# Mutating a minibinder against an SH3 domain-containing protein

The target is an SH3 domain-containing protein from Oscillatoriales.

Target sequence: MPQPKIYPHIIPAILAAYTILSSAALANQPPPPDAKGRFYNIDWPTWRVVDRDPRGLNCRRGPGINHSIVTRLRLMTLLTPVTPRRLEVDKDGDPWMEVRLSNGGSCFISANTWYVMPSWEEQGRR

Starting minibinder: MSEKERAEKLEKLAALAAEAKALSEKASDPEEKKKLRIKMEIYMYELFLLAQGPDDEEKEAGVAEIRKYME

A model of the two together, with the target as the first chain:
């Protein structure tokens, strides 16, 4: 029997990854990103900046790169979404999440695994 | 990196994340638990990035920078 030509076998690896994510977390699992790393569901209490840009992650006044930068967030910073959670989709269909700042303000970050990931660390727990 | 190597690396990262999680749950020292939880999170980050497509120089540099927080 001829063997099929080599094709990417990403799907079993992705399924294993999502299985580990499910079994590695407590009963409450973070929302998964889509195949391009985008988070259209942000119902999770704490997020972590993973943007490797040495200048930090841009946090903007509105959803999209066309909005002015309010501040830059350092790598590994913990973020709390605003309450109630606010996800906005920009002109290109990309999701943006509004997060609280330590000074009491807020701003929008791109909700993508390139820039943020869910965190199991509890922020604000006394 | 070949697709087979990528799949093998994904499996290893998933195992490393699960191990870090289990160790975090067993540790009694709050500082040790926090370090192990961050380690789990970093392996999950690598796993998410690698699962979305082939590695490139930008992903590798990003992972290397974040891995410094495991220590």
């Amino acid at each position: 029997m001829p063997q099929p030509k080599i094709y990417p076998h990403i799907i079993p690896a992705i399924l294993a990854a999502y299985t580990i994510l499910s079994s590695a977390a407590l009963a409450n699992q973070p929302p998964p990103p889509d195949a391009k790393g985008r988070f259209y569901n942000i119902d999770w209490p704490t997020w972590r900046v993973v943007d490797r840009d040495p200048r930090g992650l841009n946090c903007r006044r509105g959803p999209g790169i066309n909005h002015s930068i309010v501040t830059r967030l350092r790598l590994m910073t913990l973020l709390t979404p605003v309450t109630p959670r606010r996800l906005e989709v920009d002109k290109d269909g990309d999701p943006w999440m509004e997060v609280r700042l330590s000074n009491g303000g807020s701003c929008f970050i791109s909700a993508n695994t390139w820039y943020v990931m869910p965190s199991w660390e509890e922020q604000g727990r006394r | 990196m070949s697709e087979k190597e990528r799949a093998e690396k994904l499996e290893k990262l998933a195992a490393l994340a699960a191990e870090a999680k289990a160790l975090s749950e067993k540790a009694s020292d709050p500082e040790e638990k926090k370090k192990l939880r961050i380690k789990m999170e970093i392996y999950m980050y690598e796993l998410f990035l690698l699962a979305q497509g082939p590695d490139d120089e930008e992903k590798e540099a990003g992972v290397a920078e974040i891995r410094k927080y495991m220590e």

All structures and binding outcomes here are computational predictions, and none has been measured.

## 1. G62R

What does G62R do in the binder's third helix?

Predicted affinity increases, and this design becomes the running best. Glycine only grazes the target's R52, whereas arginine lies against R52 and W114 and hydrogen-bonds to the W114 backbone. That added reach probably outweighs the loss of binder Y45's hydrogen bond to R52.

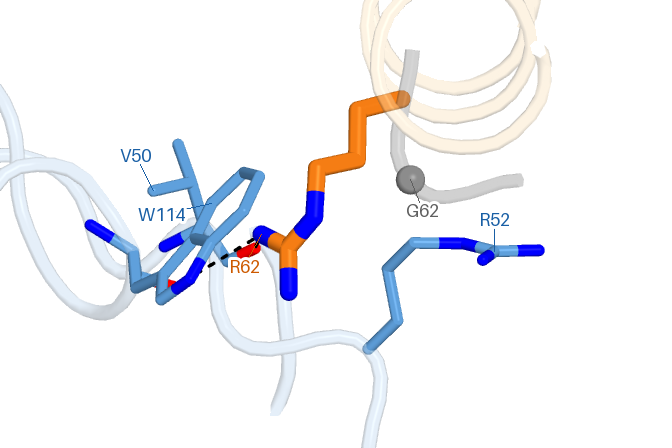
G62R beside target V50, R52 and W114, with the old side chain gray, the new one orange and target residues blue. Dashes in these pictures mark polar contacts in a single prediction; the text follows the consensus of the predictions, so the two can differ.

## 2. K59P

How does K59P, in the same helix, compare with the running best?

Predicted affinity is essentially unchanged, so the mutation is not kept. Lysine rests against the target's W114, while proline makes no lasting target contact. The lysine's contribution therefore seems dispensable.

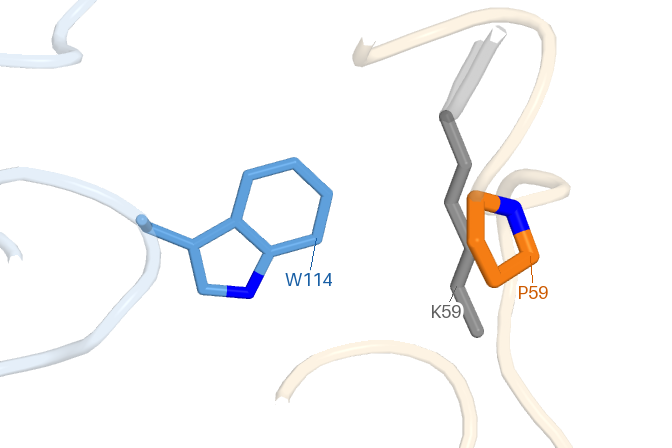
K59P with target W114.

## 3. P54F

What follows from P54F, in the loop between the binder's second and third helices?

Predicted affinity rises, giving a new running best with G62R/P54F. Proline has no consistent target contact, but phenylalanine meets W114, plausibly shielding part of its broad aromatic face. Elsewhere, binder R37 gains a salt bridge to target E121.

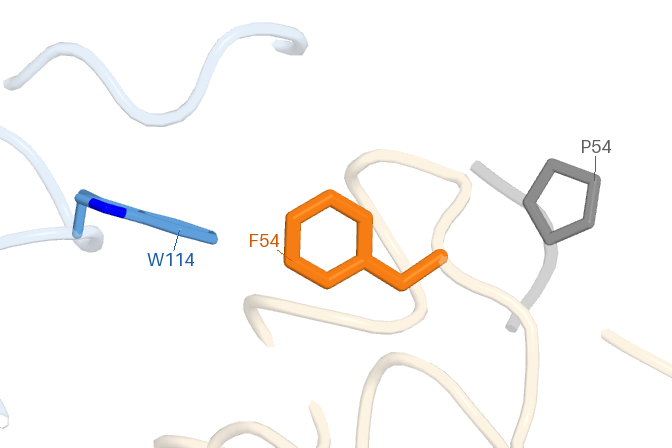
P54F with target W114, the old binder superimposed on the new pose.

## 4. R37Y

What happens with R37Y in the binder's second helix?

Predicted affinity holds steady, and R37 stays. Tyrosine gives up the salt bridge to the target's E121 but still touches W120 and E121, and also reaches G124. Contact from the ring may compensate for the missing charge pair.

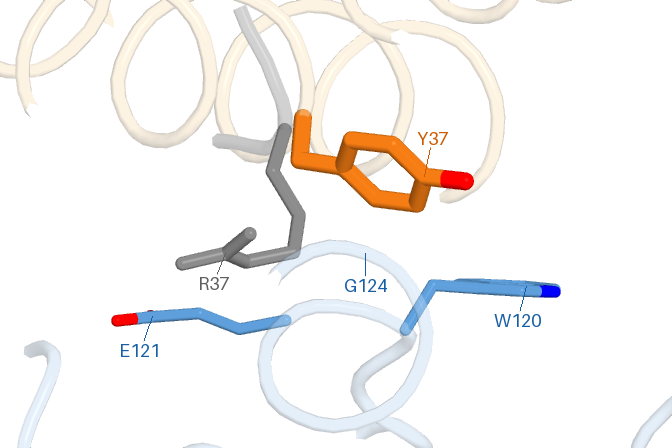
R37Y with target W120, E121 and G124.

## 5. I38F/A51I

How does the binder fare with I38F/A51I, both in the second helix?

Predicted affinity decreases, and the pair is dropped. F38 settles against the target's M76, which isoleucine only brushes. I51 keeps alanine's contact with target I14 but loses I10, and binder R37 separates from E121. Either larger side chain could disturb the fit, so neither can be blamed alone.

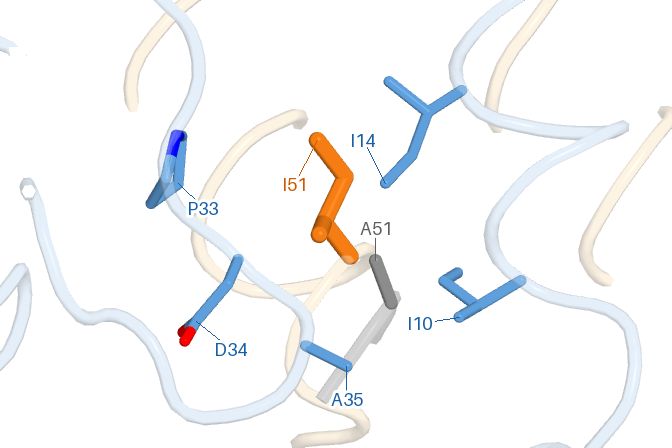
A51I with target I10, I14, P33, D34 and A35.

## 6. A17G

What is the effect of A17G in the binder's first helix?

Predicted affinity falls, so alanine remains. Both residues make only marginal contact with the target's L21, which explains little. Glycine may loosen the helix, indirectly costing the binder its R37 bridge to target E121 and its M44 contact with target Y18.

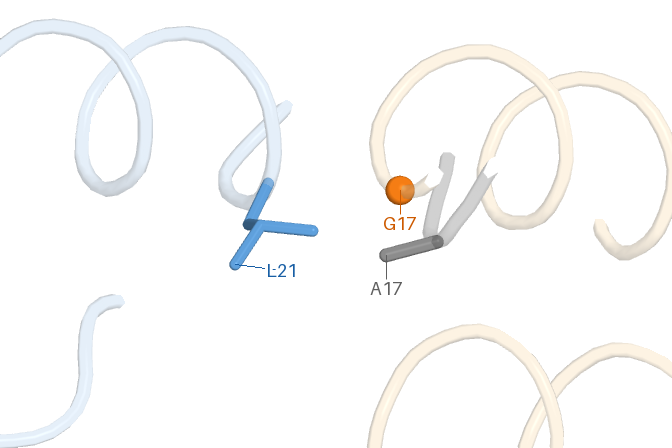
A17G with target L21.

## 7. I38Y

What does I38Y do in the binder's second helix?

Predicted affinity stays about level, leaving the running best in place. Tyrosine leans on the target's R48, which isoleucine scarcely reaches, while binder R37 loses its bridge to E121 and L47 leaves target I14. A ring evidently fits here, with gains and losses perhaps cancelling.

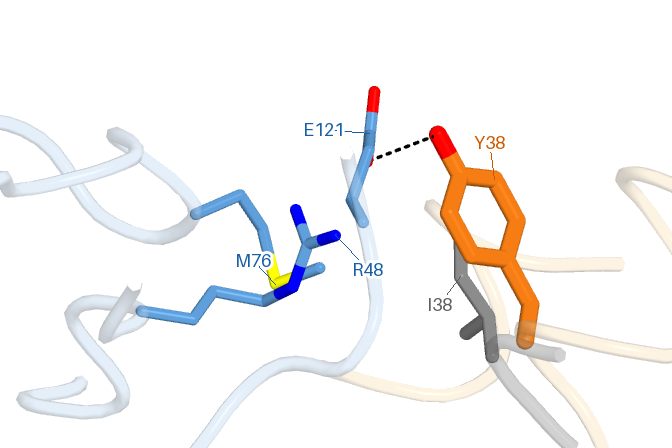
I38Y with target R48, M76 and E121.

## 8. R37E

How does reversing a binder charge with R37E play out?

Predicted affinity decreases, and the mutation is discarded. Glutamate loses arginine's bridge to the target's E121 and hardly reaches W120, although binder K34 takes up a bridge to E121. Since tyrosine is tolerated, the likely problem is lost W120 contact, repulsion from E121, or both.

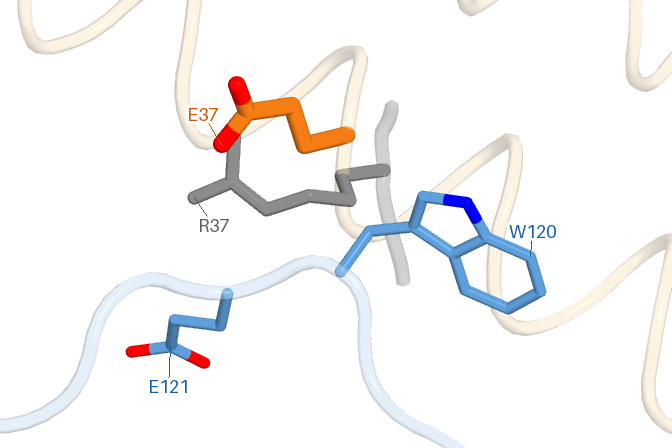
R37E with target W120 and E121.

## 9. M40N/Y45A

What comes of M40N/Y45A, midway along the binder's second helix?

Predicted affinity drops sharply, and neither mutation is kept. N40 replaces methionine's nonpolar contact with the target's W120 by a hydrogen bond. A45 still touches M117 but loses tyrosine's contacts with V50 and T113, including a hydrogen bond to the T113 backbone. The binder also shifts position. Reduced hydrophobic burial is a likely cause, though the two effects cannot be separated.

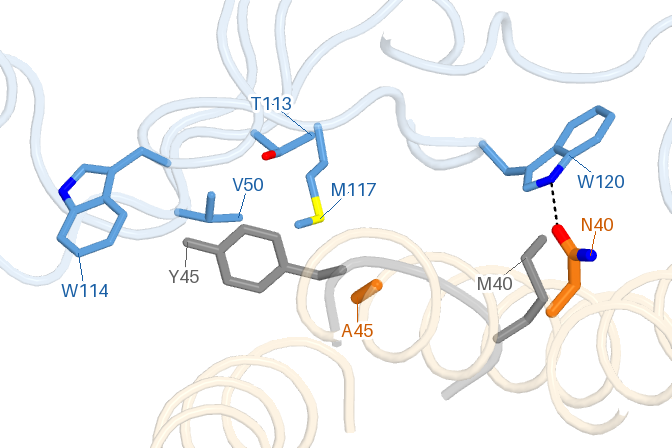
M40N/Y45A with target V50, T113, W114, M117 and W120.

## 10. L10Y

What about L10Y, in the binder's first helix?

There is a large decrease in predicted affinity, so leucine stays. Both side chains contact the target's A13, and binder A14 loses touch with target A17. The bulky ring might push the helices apart, but these contacts do not account for so large a loss.

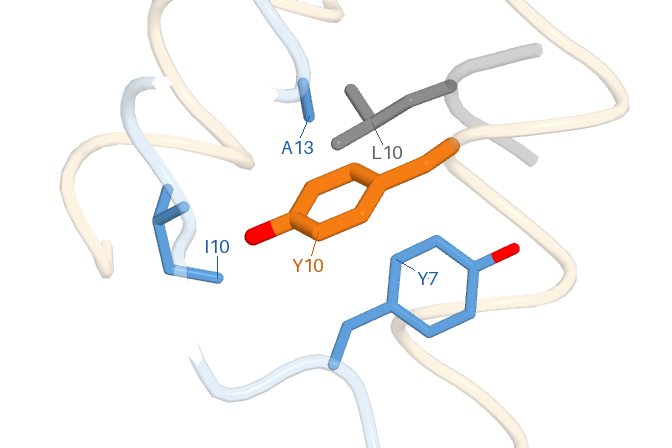
L10Y with target Y7, I10 and A13.

## 11. E41N

How does E41N, in the binder's second helix, affect the design?

Predicted affinity falls steeply, and E41 is retained. Glutamate forms a salt bridge with the target's R48 and hydrogen-bonds to S119 and the W120 backbone. Asparagine keeps the backbone bond and touches M117, but loses both the bridge and the S119 bond. This suggests that the site needs a negative charge.

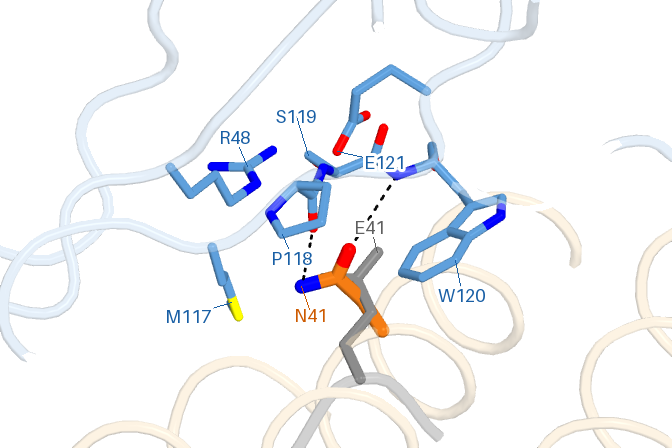
E41N with target R48, M117, S119 and W120.

## 12. I38L/L49Y

What results from I38L/L49Y, both in the binder's second helix?

Predicted affinity increases, and both mutations join the running best. L38 makes firmer contact with the target's M76 than isoleucine does. Where L49 only skims T113, tyrosine lies against T113 and M117 and hydrogen-bonds to the T113 backbone. Binder Y45 switches its own bond from that backbone to P118's. Fuller packing and the rearranged bonds may both help, but neither mutation is tested alone.

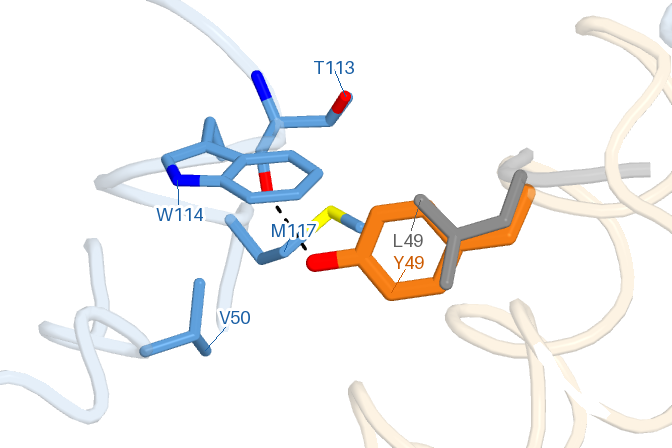
L49Y with target V50, T113, W114 and M117.

## 13. L47F

What does L47F change in the binder's second helix?

Predicted affinity is much the same, so L47 stays. Phenylalanine preserves leucine's contacts with I14 and A17 on the target's helix and adds A13, while binder F48 loses I14. This hydrophobic surface seems to accept either side chain.

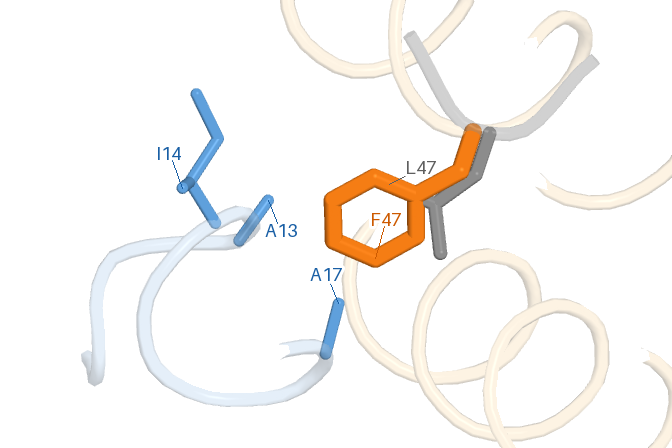
L47F with target A13, I14 and A17.

## 14. Y49H/A51L

How does Y49H/A51L, late in the binder's second helix, compare?

Predicted affinity decreases greatly, and the running best stands. Histidine keeps tyrosine's hydrogen bond to the target's T113 backbone but no longer reaches M117. L51 touches target I14, just as alanine does. The smaller ring or crowding at position 51 could be responsible. Both designs that enlarge A51 lose ground, but each carries another mutation.

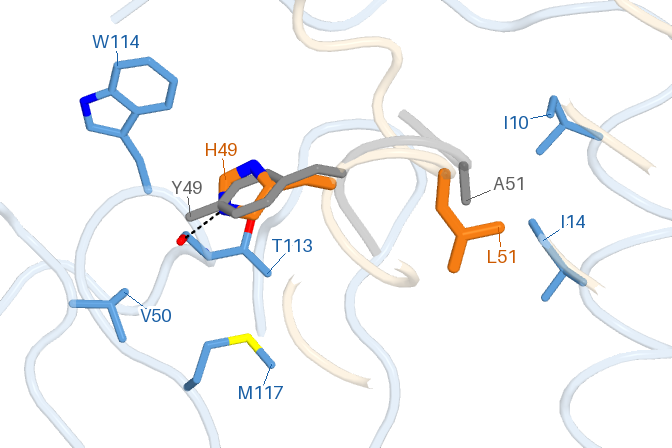
Y49H/A51L with target I10, I14, T113 and M117.

## 15. Y45N

What happens when the binder's second helix carries Y45N?

A large decrease in predicted affinity follows, so tyrosine remains. Asparagine still touches the target's M117 but loses the V50 contact and the hydrogen bond to the P118 backbone. Consistent with M40N/Y45A, this position appears to need a long side chain that spans V50 and M117.

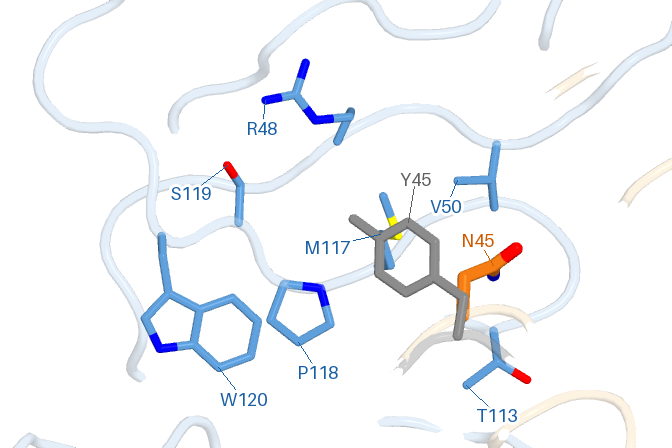
Y45N with target V50, M117 and P118.

## 16. E41D

What does shortening the binder's side chain with E41D do?

Predicted affinity shows no clear change, and E41 stays. Aspartate lies less closely against the target's W120 but preserves the R48 salt bridge and the hydrogen bonds to S119 and the W120 backbone. As similarly sized asparagine fares much worse, charge seems to matter more than length.

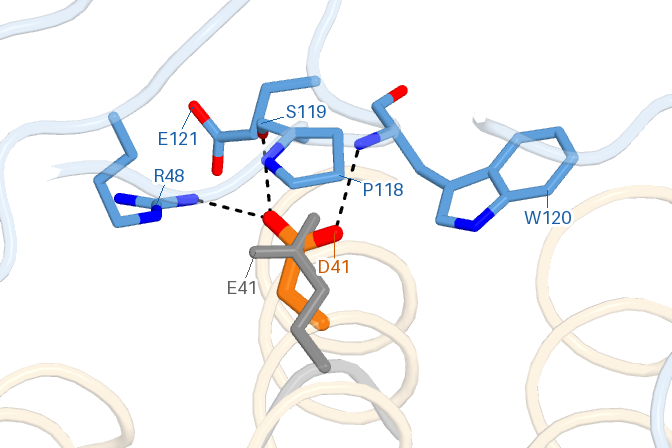
E41D with target R48, S119 and W120.

## 17. L10Q

How does the design respond to L10Q in the binder's first helix?

Predicted affinity remains comparable, and the mutation is not adopted. Glutamine contacts the target's A13, which leucine only grazes in the running best. A polar residue is thus tolerated, hinting that tyrosine's problem is its bulk or rigidity.

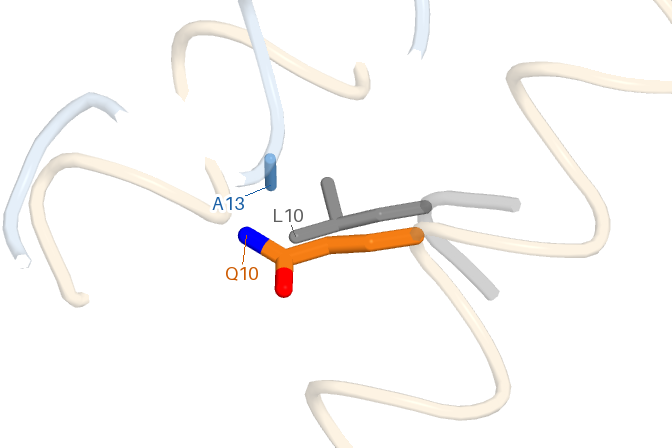
L10Q with target A13.

## What the predictions favor

The best design overall carries I38L/L49Y/P54F/G62R. Its predicted affinity is far higher than the starting design's, and its interface is modelled with confidence.

Final minibinder: MSEKERAEKLEKLAALAAEAKALSEKASDPEEKKKLRLKMEIYMYELFYLAQGFDDEEKEARVAEIRKYME

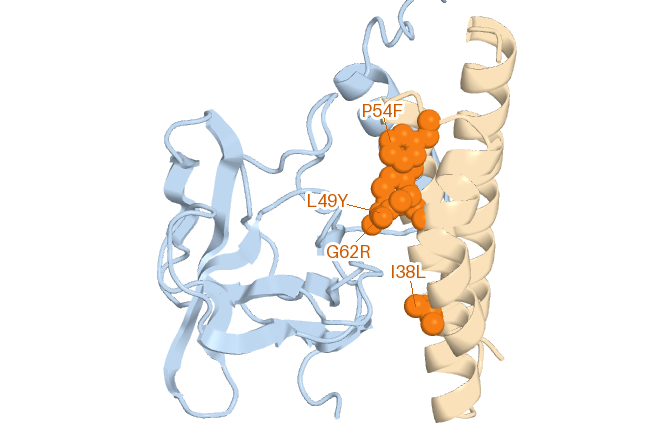
The final complex, with the target pale blue, the binder pale orange and side chains that differ from the start as orange spheres.

The binder's second helix carries most of the interface. The predictions favor an acidic residue at position 41, facing target R48 and S119, and tyrosine at 45, spanning target V50 and M117. Binder Y49, against target T113 and M117, is favored together with L38 against M76. Around target W114, they favor an aromatic ring at binder position 54 and arginine at 62, which reaches the backbone.

Hydrophobic binder residues M44, L47 and F48 cover the target's helix, and M40 meets W120, though of these only position 47 is varied alone, accepting phenylalanine too. Position 37 takes arginine or tyrosine beside target W120 and E121.

The predictions argue against binder mutations that remove the charge at 41, shrink Y45, or place glutamate at 37, tyrosine at 10 or glycine at 17. Enlarging A51 and replacing M40 or Y49 also look risky, although that evidence comes only from paired mutations.